# Fitting a nanobody to an HD domain-containing protein

A surface that mixes carboxylates with nonpolar side chains poses a problem of desolvation. Covering the nonpolar groups is favorable, but each charge stripped of water needs a new partner. A nanobody faced such a site on an HD domain-containing protein from Bacillota. Every structure and binding outcome described here was computed, not measured.

Target sequence: MDDSSYSRQQLDDLFLKMIAYYAGDPKRIQHFTKVHSYARIIGVGEEMDAASLFILEAAAYTHDIGIKPAEEKYGSSDGKLQEQEGPIVAQKMLSELGFENYIIDRICYLIGHHHTYDNVEGLDYQVLIEADFLVNLYEDDINRNGIESAYKNIFRTDTGKRIFEEMFFGESEKS

Starting nanobody: DVQLQASGGGSVQAGGSLRLSCVASQNVDSFRLIGWYRQVPGSQRERVALILRIVEDYAGSVEGRFTISRDNAKNSIYLQMNNLKPEDSAVYYCRAYDNRSYWGQGTQVTVSS

Co-folded model of the target and the binder:
Amino acid sequence: MDDSSYSRQQLDDLFLKMIAYYAGDPKRIQHFTKVHSYARIIGVGEEMDAASLFILEAAAYTHDIGIKPAEEKYGSSDGKLQEQEGPIVAQKMLSELGFENYIIDRICYLIGHHHTYDNVEGLDYQVLIEADFLVNLYEDDINRNGIESAYKNIFRTDTGKRIFEEMFFGESEKS
Amino acid sequence: DVQLQASGGGSVQAGGSLRLSCVASQNVDSFRLIGWYRQVPGSQRERVALILRIVEDYAGSVEGRFTISRDNAKNSIYLQMNNLKPEDSAVYYCRAYDNRSYWGQGTQVTVSS
Repeated sequence: MDDSSYSRQQLDDLFLKMIAYYAGDPKRIQHFTKVHSYARIIGVGEEMDAASLFILEAAAYTHDIGIKPAEEKYGSSDGKLQEQEGPIVAQKMLSELGFENYIIDRICYLIGHHHTYDNVEGLDYQVLIEADFLVNLYEDDINRNGIESAYKNIFRTDTGKRIFEEMFFGESEKS
Repeated sequence: DVQLQASGGGSVQAGGSLRLSCVASQNVDSFRLIGWYRQVPGSQRERVALILRIVEDYAGSVEGRFTISRDNAKNSIYLQMNNLKPEDSAVYYCRAYDNRSYWGQGTQVTVSS
């Protein structure tokens, strides 16, 4: 396995490109930055191989890329429109940054399914969902009953569950 | 552009039930967050019930009495309100949110003792 082809520089370049793409929208930029941090640390804790972790980190940065074209074309950022439009924009951006085609294909798959929670295929997909929820539960100020429901129904990985428990349950409610 | 139309409010005696409806101009499955909020004059609008993606969340004061749901075929969001109390009297607003918020116009609920 040639881990050297999965460089931090490519991810940093993508991060900067995504910041430029969402110029003037610090809320969106903060969101995908936090999702990336959680996705990376969960992926490490789950012992994902280098290729899968690289795909996951790139997908975490780009998972909401479809919001802009969806709103521009349809006046709505509804999740099906994002899944339709996001892969198109991501394909172009990732190609221009020199990502390999098979990597781009998987990243675009994750972008095109990130609102679909049944039939989750692959650990990268599951980790992305968990990372997005860790961010959204806080950002949307979800009450205790919603937090407990998310833990039960969404989280599957050991690492994601441990992070969730520390963030939302504290020591008195560890599972 | 997403438009929401709320309905189903009315007057009911304490202990009664009402079902609020909110029809969206688009499929509601796709929104990151959908929900119901309520406001009493002179107070801030407060959250009542939400669905974050597929996760339901309720205010403590309504948990066990209210149920949020949706019907994708009808582009509709519902709030089933059971065992209503006078303190539930408010204008109820539906909301859909992904990148921007879209609000319904509100529907009045009045619970008399």

Residues were numbered sequentially along each chain, not by an antibody scheme. Of the binder's three variable loops, CDR1 met target Asp78, Gly79 and Asp140, CDR2 covered the helical face around target Phe133, and CDR3 reached target Arg28 and Glu71. Each mutant was made from the template, the best design up to that point, and its edits were kept only if it improved on that design.

## The CDR2 tip and the neighboring loops

When Ser30Ile + Arg53Gly was modeled, the complex was destabilized. Binder Ser30 had rested against target Asp78 and Gly79, while Arg53 had hydrogen-bonded to target His115 and Tyr117 and formed a salt bridge with Asp132. Glycine could replace none of these side-chain interactions, but the mutant had no reliable pose, and the effects of the edits could not be separated.

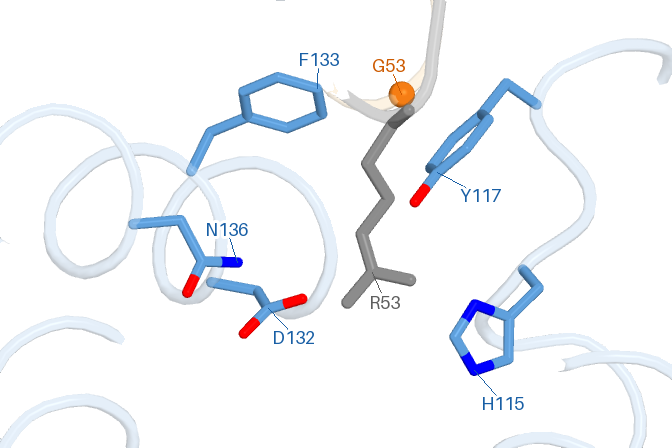
Arg53Gly laid onto the template's pose, with the old side chain gray, the new residue orange, and target His115, Tyr117, Asp132 and Phe133 blue. Only one of the repeated predictions is pictured each time, with dashes for its possible hydrogen bonds; the text follows the consensus of the predictions, so the two can differ.

The Tyr102Glu mutant was predicted to lose affinity for the target. Binder Tyr102 had only grazed target Gly75 and Ser76, and the mutant could not be placed with confidence. So light a contact explained little, although an added carboxylate may have been unwelcome near an acidic surface.

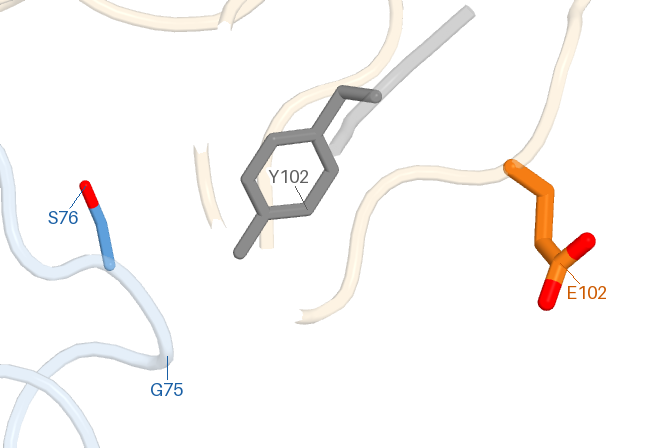
Tyr102Glu laid onto the template's pose beside target Gly75 and Ser76.

After Arg53Tyr + Asp98Glu, the binder was predicted to hold the target more tightly than the template did. Tyr53 lay against target His115, Tyr117 and Phe133, replacing the salt bridge to Asp132 with a hydrogen bond. The longer Glu98 kept its contacts with target Ser77 and Gln82 and reached Ile67, though it approached the like charge of Asp64. Binder Ser30 gained backbone hydrogen bonds, while Gln26 and Asn99 lost bonds to target Ser76 and Glu71, respectively. Broader packing by either new residue may have outweighed the costs, and both edits entered the template.

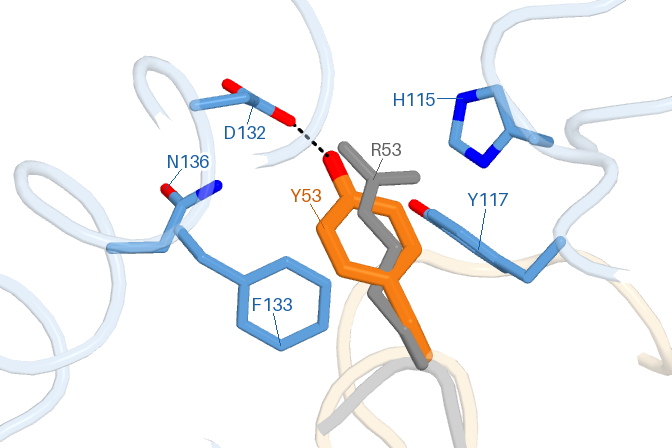
Arg53Tyr among target His115, Tyr117, Asp132 and Phe133.

## CDR2 along the helical face

Modeling Val55Ile gave a less stable complex. Both side chains nestled against target Phe133, Gly146, Ser149, Ala150 and Ile154. The unchanged contacts offered no explanation, though the extra carbon may have crowded a space that valine already filled.

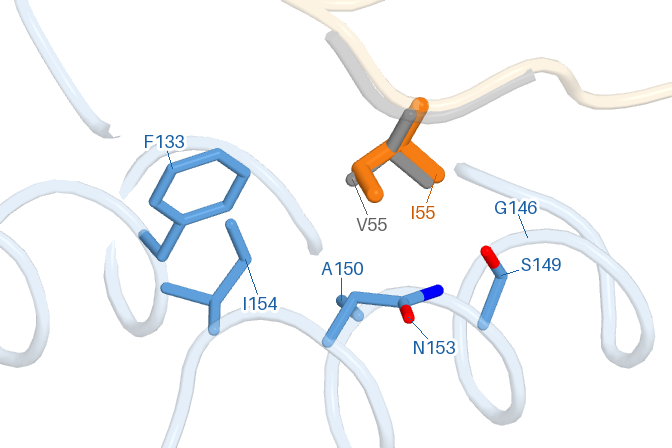
Val55Ile among target Phe133, Gly146, Ser149, Ala150 and Ile154.

The Tyr58Thr + Tyr102Leu mutant was predicted to lose a great deal of affinity, and it yielded no dependable structure. Binder Tyr58 had bonded to target Asn143 and Asn145 through its backbone, which a beta-branched threonine might have shifted. In this template, Tyr102 had hydrogen-bonded to the backbone of target Gly75, something a leucine side chain could not do. Either edit could have been responsible.

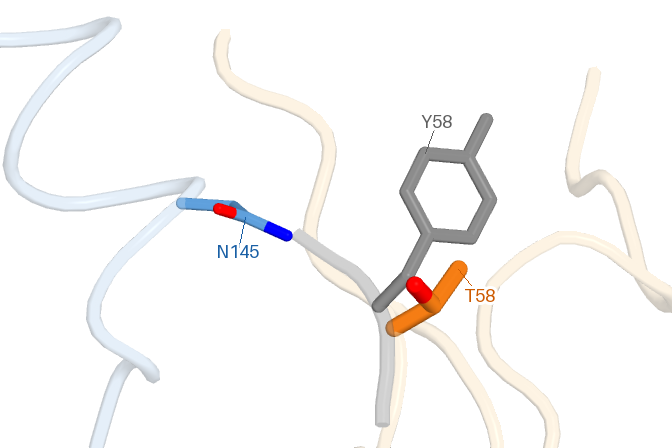
Tyr58Thr beside target Asn145.

After Tyr53Thr + Asn99Pro, the binder was expected to hold on far more loosely than the template, and its position was uncertain. Threonine was probably too short to reproduce the ring's packing on target His115, Tyr117 and Phe133. Binder Asn99 had touched target Ile67 and hydrogen-bonded to Arg28, whereas proline lacked a polar side chain and may have distorted CDR3. Neither effect was isolated.

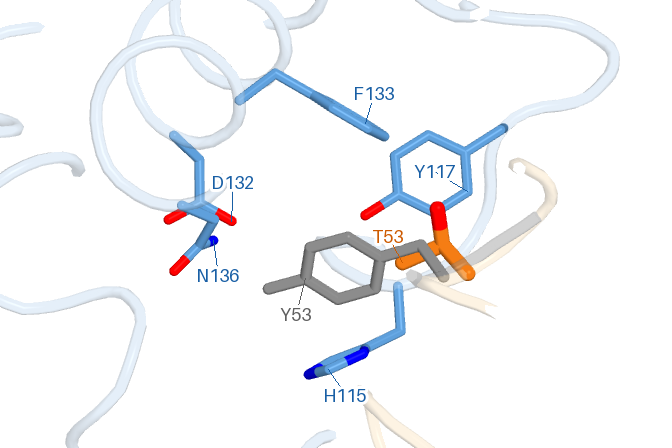
Tyr53Thr laid onto the template's pose among target His115, Tyr117, Asp132 and Phe133.

When Tyr53His was modeled, the complex was destabilized. Histidine still packed against target Tyr117 and Phe133 and gained a hydrogen bond to Tyr117, but lost touch with His115 and Asp132. Binder Ser30 also lost its backbone bond to target His115. This single edit suggested that a ring was not enough, and that reaching target Asp132, as arginine and tyrosine had, mattered too.

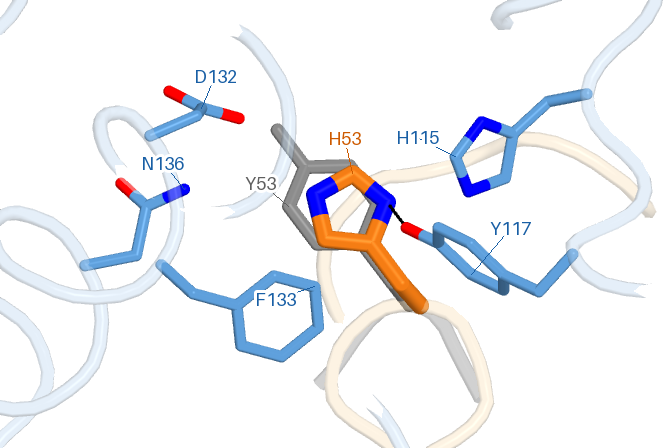
Tyr53His among target His115, Tyr117, Asp132 and Phe133.

## The acidic margins of the site

The Val28Ile mutant was predicted to lose affinity. Binder residue 28 only brushed target Asp78 in either form. Elsewhere, binder Ser30 lost its backbone bond to target His115, and binder Arg47 gained packing against target Asp141. The local contacts did not explain the result.

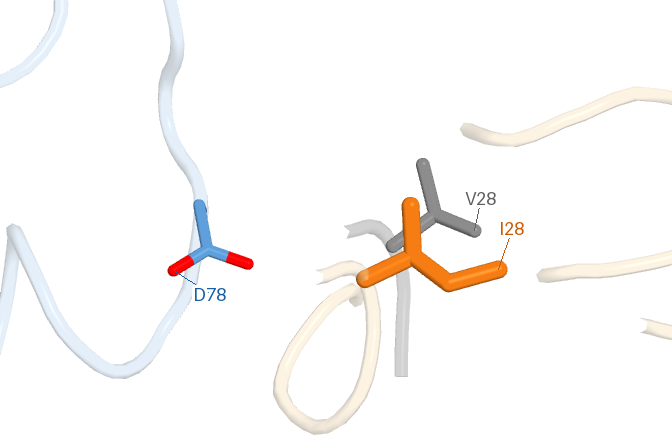
Val28Ile near target Asp78.

After Leu33Ile, the modeled binder held the target more tightly than the template did. Both isomers lay against target Asp140, but the surroundings changed. Binder Gln26 bonded to the backbone of target Tyr74, and the backbone of binder Phe31 bonded to target Asp78. Meanwhile, binder Arg32 left target Asn136 and neared the like charge of Arg28, and binder Ser30 lost its bond to target His115. Branching closer to the backbone may have reseated CDR1 favorably overall. The edit was carried forward.

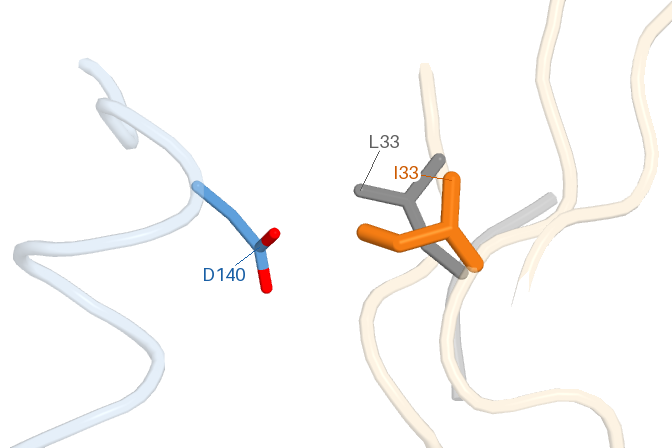
Leu33Ile beside target Asp140.

When Asp29Asn + Asn99Asp was modeled, the complex was stabilized. Asn29 kept its backbone bond to target Asp78 while removing a negative charge near it. Asp99 turned a hydrogen bond with target Arg28 into a salt bridge, despite nearby target Asp25, and binder Glu98 gave up its own bridge to that arginine. Binder Arg100 and Tyr102 gained polar contacts with target Glu71, and Ser30 recovered its bond to target His115. Better charge placement was a plausible cause, though neither edit could be credited alone. Both joined the template.

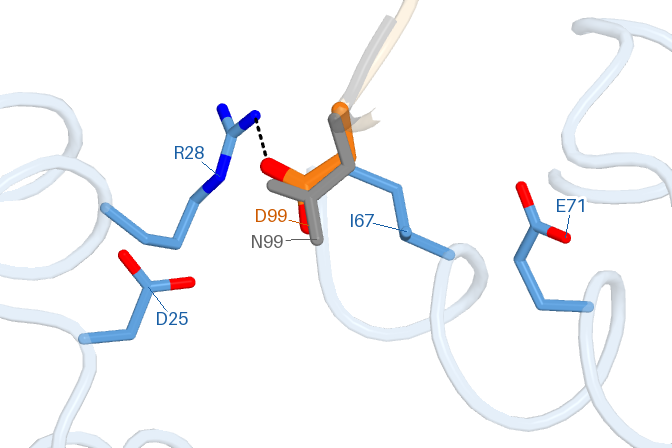
Asn99Asp among target Asp25, Arg28, Ile67 and Glu71.

The Leu50Phe + Tyr102His mutant suffered a large predicted loss of affinity and had no trustworthy pose. Binder Leu50 had rested on target Ile142, where phenylalanine may have been too bulky. Alternatively, histidine may have been too short to preserve the hydrogen bonds from Tyr102 to target Glu71 and Gly75.

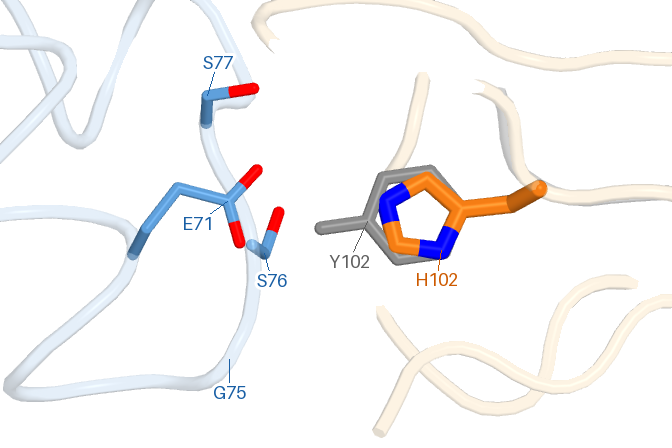
Tyr102His laid onto the template's pose near target Glu71, Gly75, Ser76 and Ser77.

## The target's Asp78 loop and the helices across the site

After Ser30Trp, the binder was predicted to hold on more loosely than the template. Tryptophan kept the backbone bonds to target Asp78 and Gly79 and added packing against Asp78 and Lys80. However, the bond to target His115 disappeared, as did that from binder Phe31 to target Asp78. The bulky ring may have gained surface at the expense of the loop's fit.

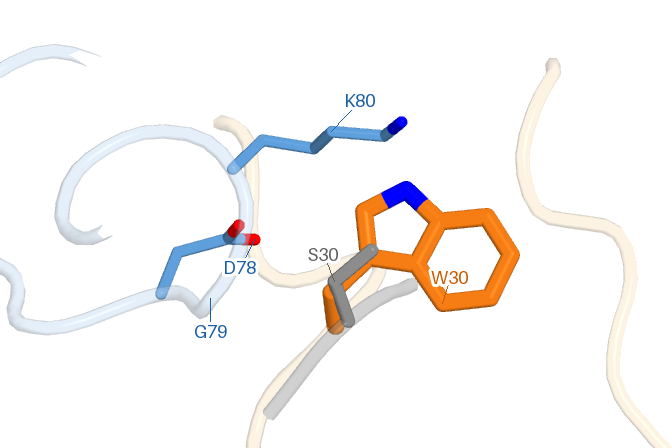
Ser30Trp beside target Asp78, Gly79 and Lys80.

When Arg32Leu + Tyr58Thr was modeled, the complex was greatly destabilized, and no reliable arrangement emerged. Leucine could not maintain the salt bridge from binder Arg32 to target Asp140, although it removed a like charge near target Arg28. Threonine may again have disturbed the backbone bonds to target Asn143 and Asn145, but it had not been tested alone, so the blame remained unassigned.

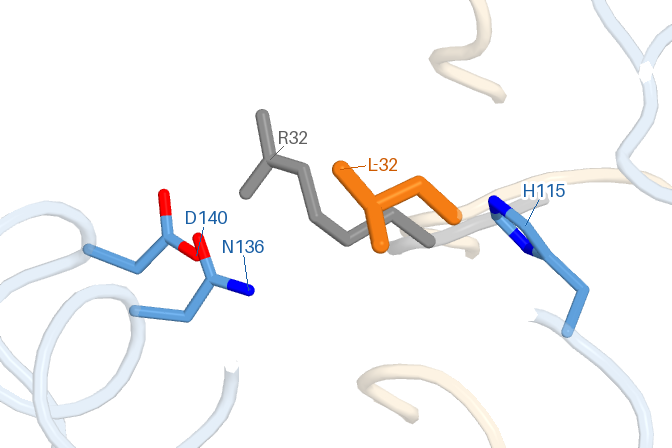
Arg32Leu laid onto the template's pose near target His115, Asn136 and Asp140.

The Val55Glu mutant was predicted to lose much of its affinity. Valine had occupied the largely nonpolar patch around target Phe133, Ala150 and Ile154. The mutant could not be placed confidently, but burying a larger, charged side chain there would probably have carried both steric and desolvation costs.

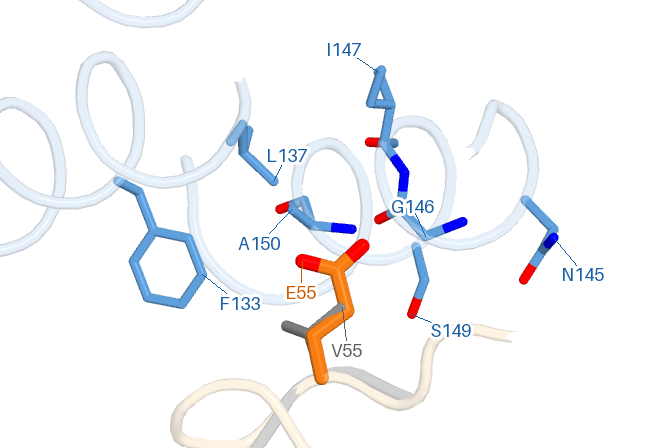
Val55Glu laid onto the template's pose among target Phe133, Leu137, Gly146, Ser149 and Ala150.

After Phe31Lys, the modeled binder held the target far more loosely than the template did. Phe31 had packed against target Ser77 and Asp78 and made a backbone bond to Asp78, whereas lysine merely skimmed that loop and formed no salt bridge. Binder Asn29 and Ser30 also lost their backbone bonds to target Asp78, and binder Val2 left target Ser76. The ring appeared to have braced CDR1 for these contacts.

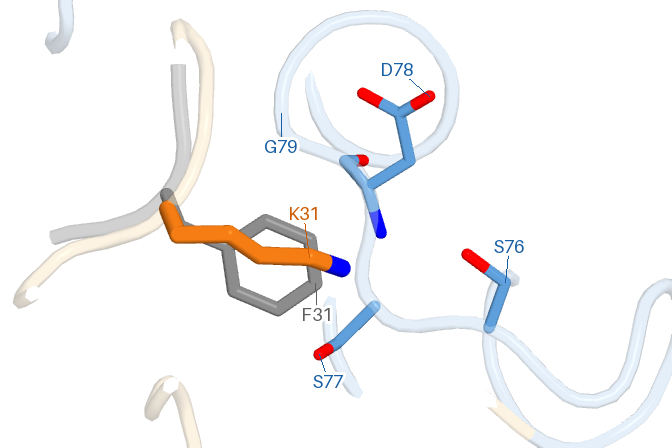
Phe31Lys beside target Ser76, Ser77, Asp78 and Gly79.

## The interface as a whole

The best design carried Asp29Asn + Leu33Ile + Arg53Tyr + Asp98Glu + Asn99Asp. It was predicted to bind far better than the starting nanobody, and its interface was modeled with confidence.

Final sequence: DVQLQASGGGSVQAGGSLRLSCVASQNVNSFRIIGWYRQVPGSQRERVALILYIVEDYAGSVEGRFTISRDNAKNSIYLQMNNLKPEDSAVYYCRAYEDRSYWGQGTQVTVSS

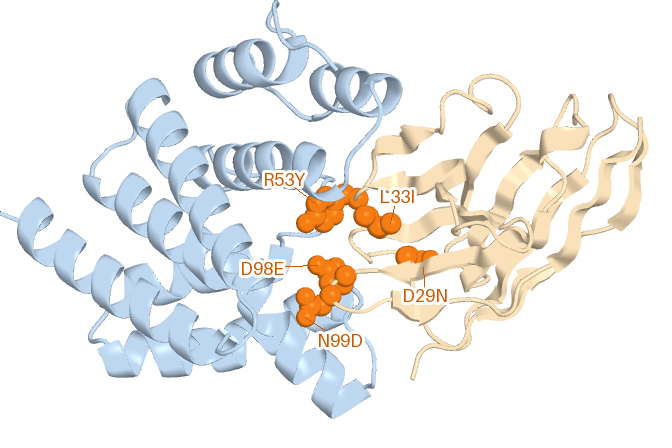
The final complex, with the target pale blue, the binder pale orange, and side chains that differ from the start as orange spheres.

On the helical face, the predictions favored a close fit from CDR2. Binder position 53 was best served by tyrosine, which combined aromatic packing with a hydrogen bond to target Asp132, and position 55 by a small, nonpolar valine. Binder Leu50, Leu52 and Ile54 completed the nonpolar cover, while Asp57 and the Tyr58 backbone bonded around target Asn143.

In CDR1, the predictions favored backbone bonds to target Asp78 and Gly79, supported by a small Ser30, an aromatic Phe31 and a beta-branched Ile33, with binder Arg32 paired to target Asp140. In CDR3, they favored Glu98 against target Gln82, Asp99 opposite target Arg28, and Arg100 and Tyr102 facing target Glu71. The evidence for Glu98, Asp99 and the neutral Asn29 came only from paired edits.

The choices to avoid, as predicted from single edits to the binder, were extra bulk at 28, 30 or 55, a shorter ring at 53, lysine at 31, and glutamate at 55 or 102.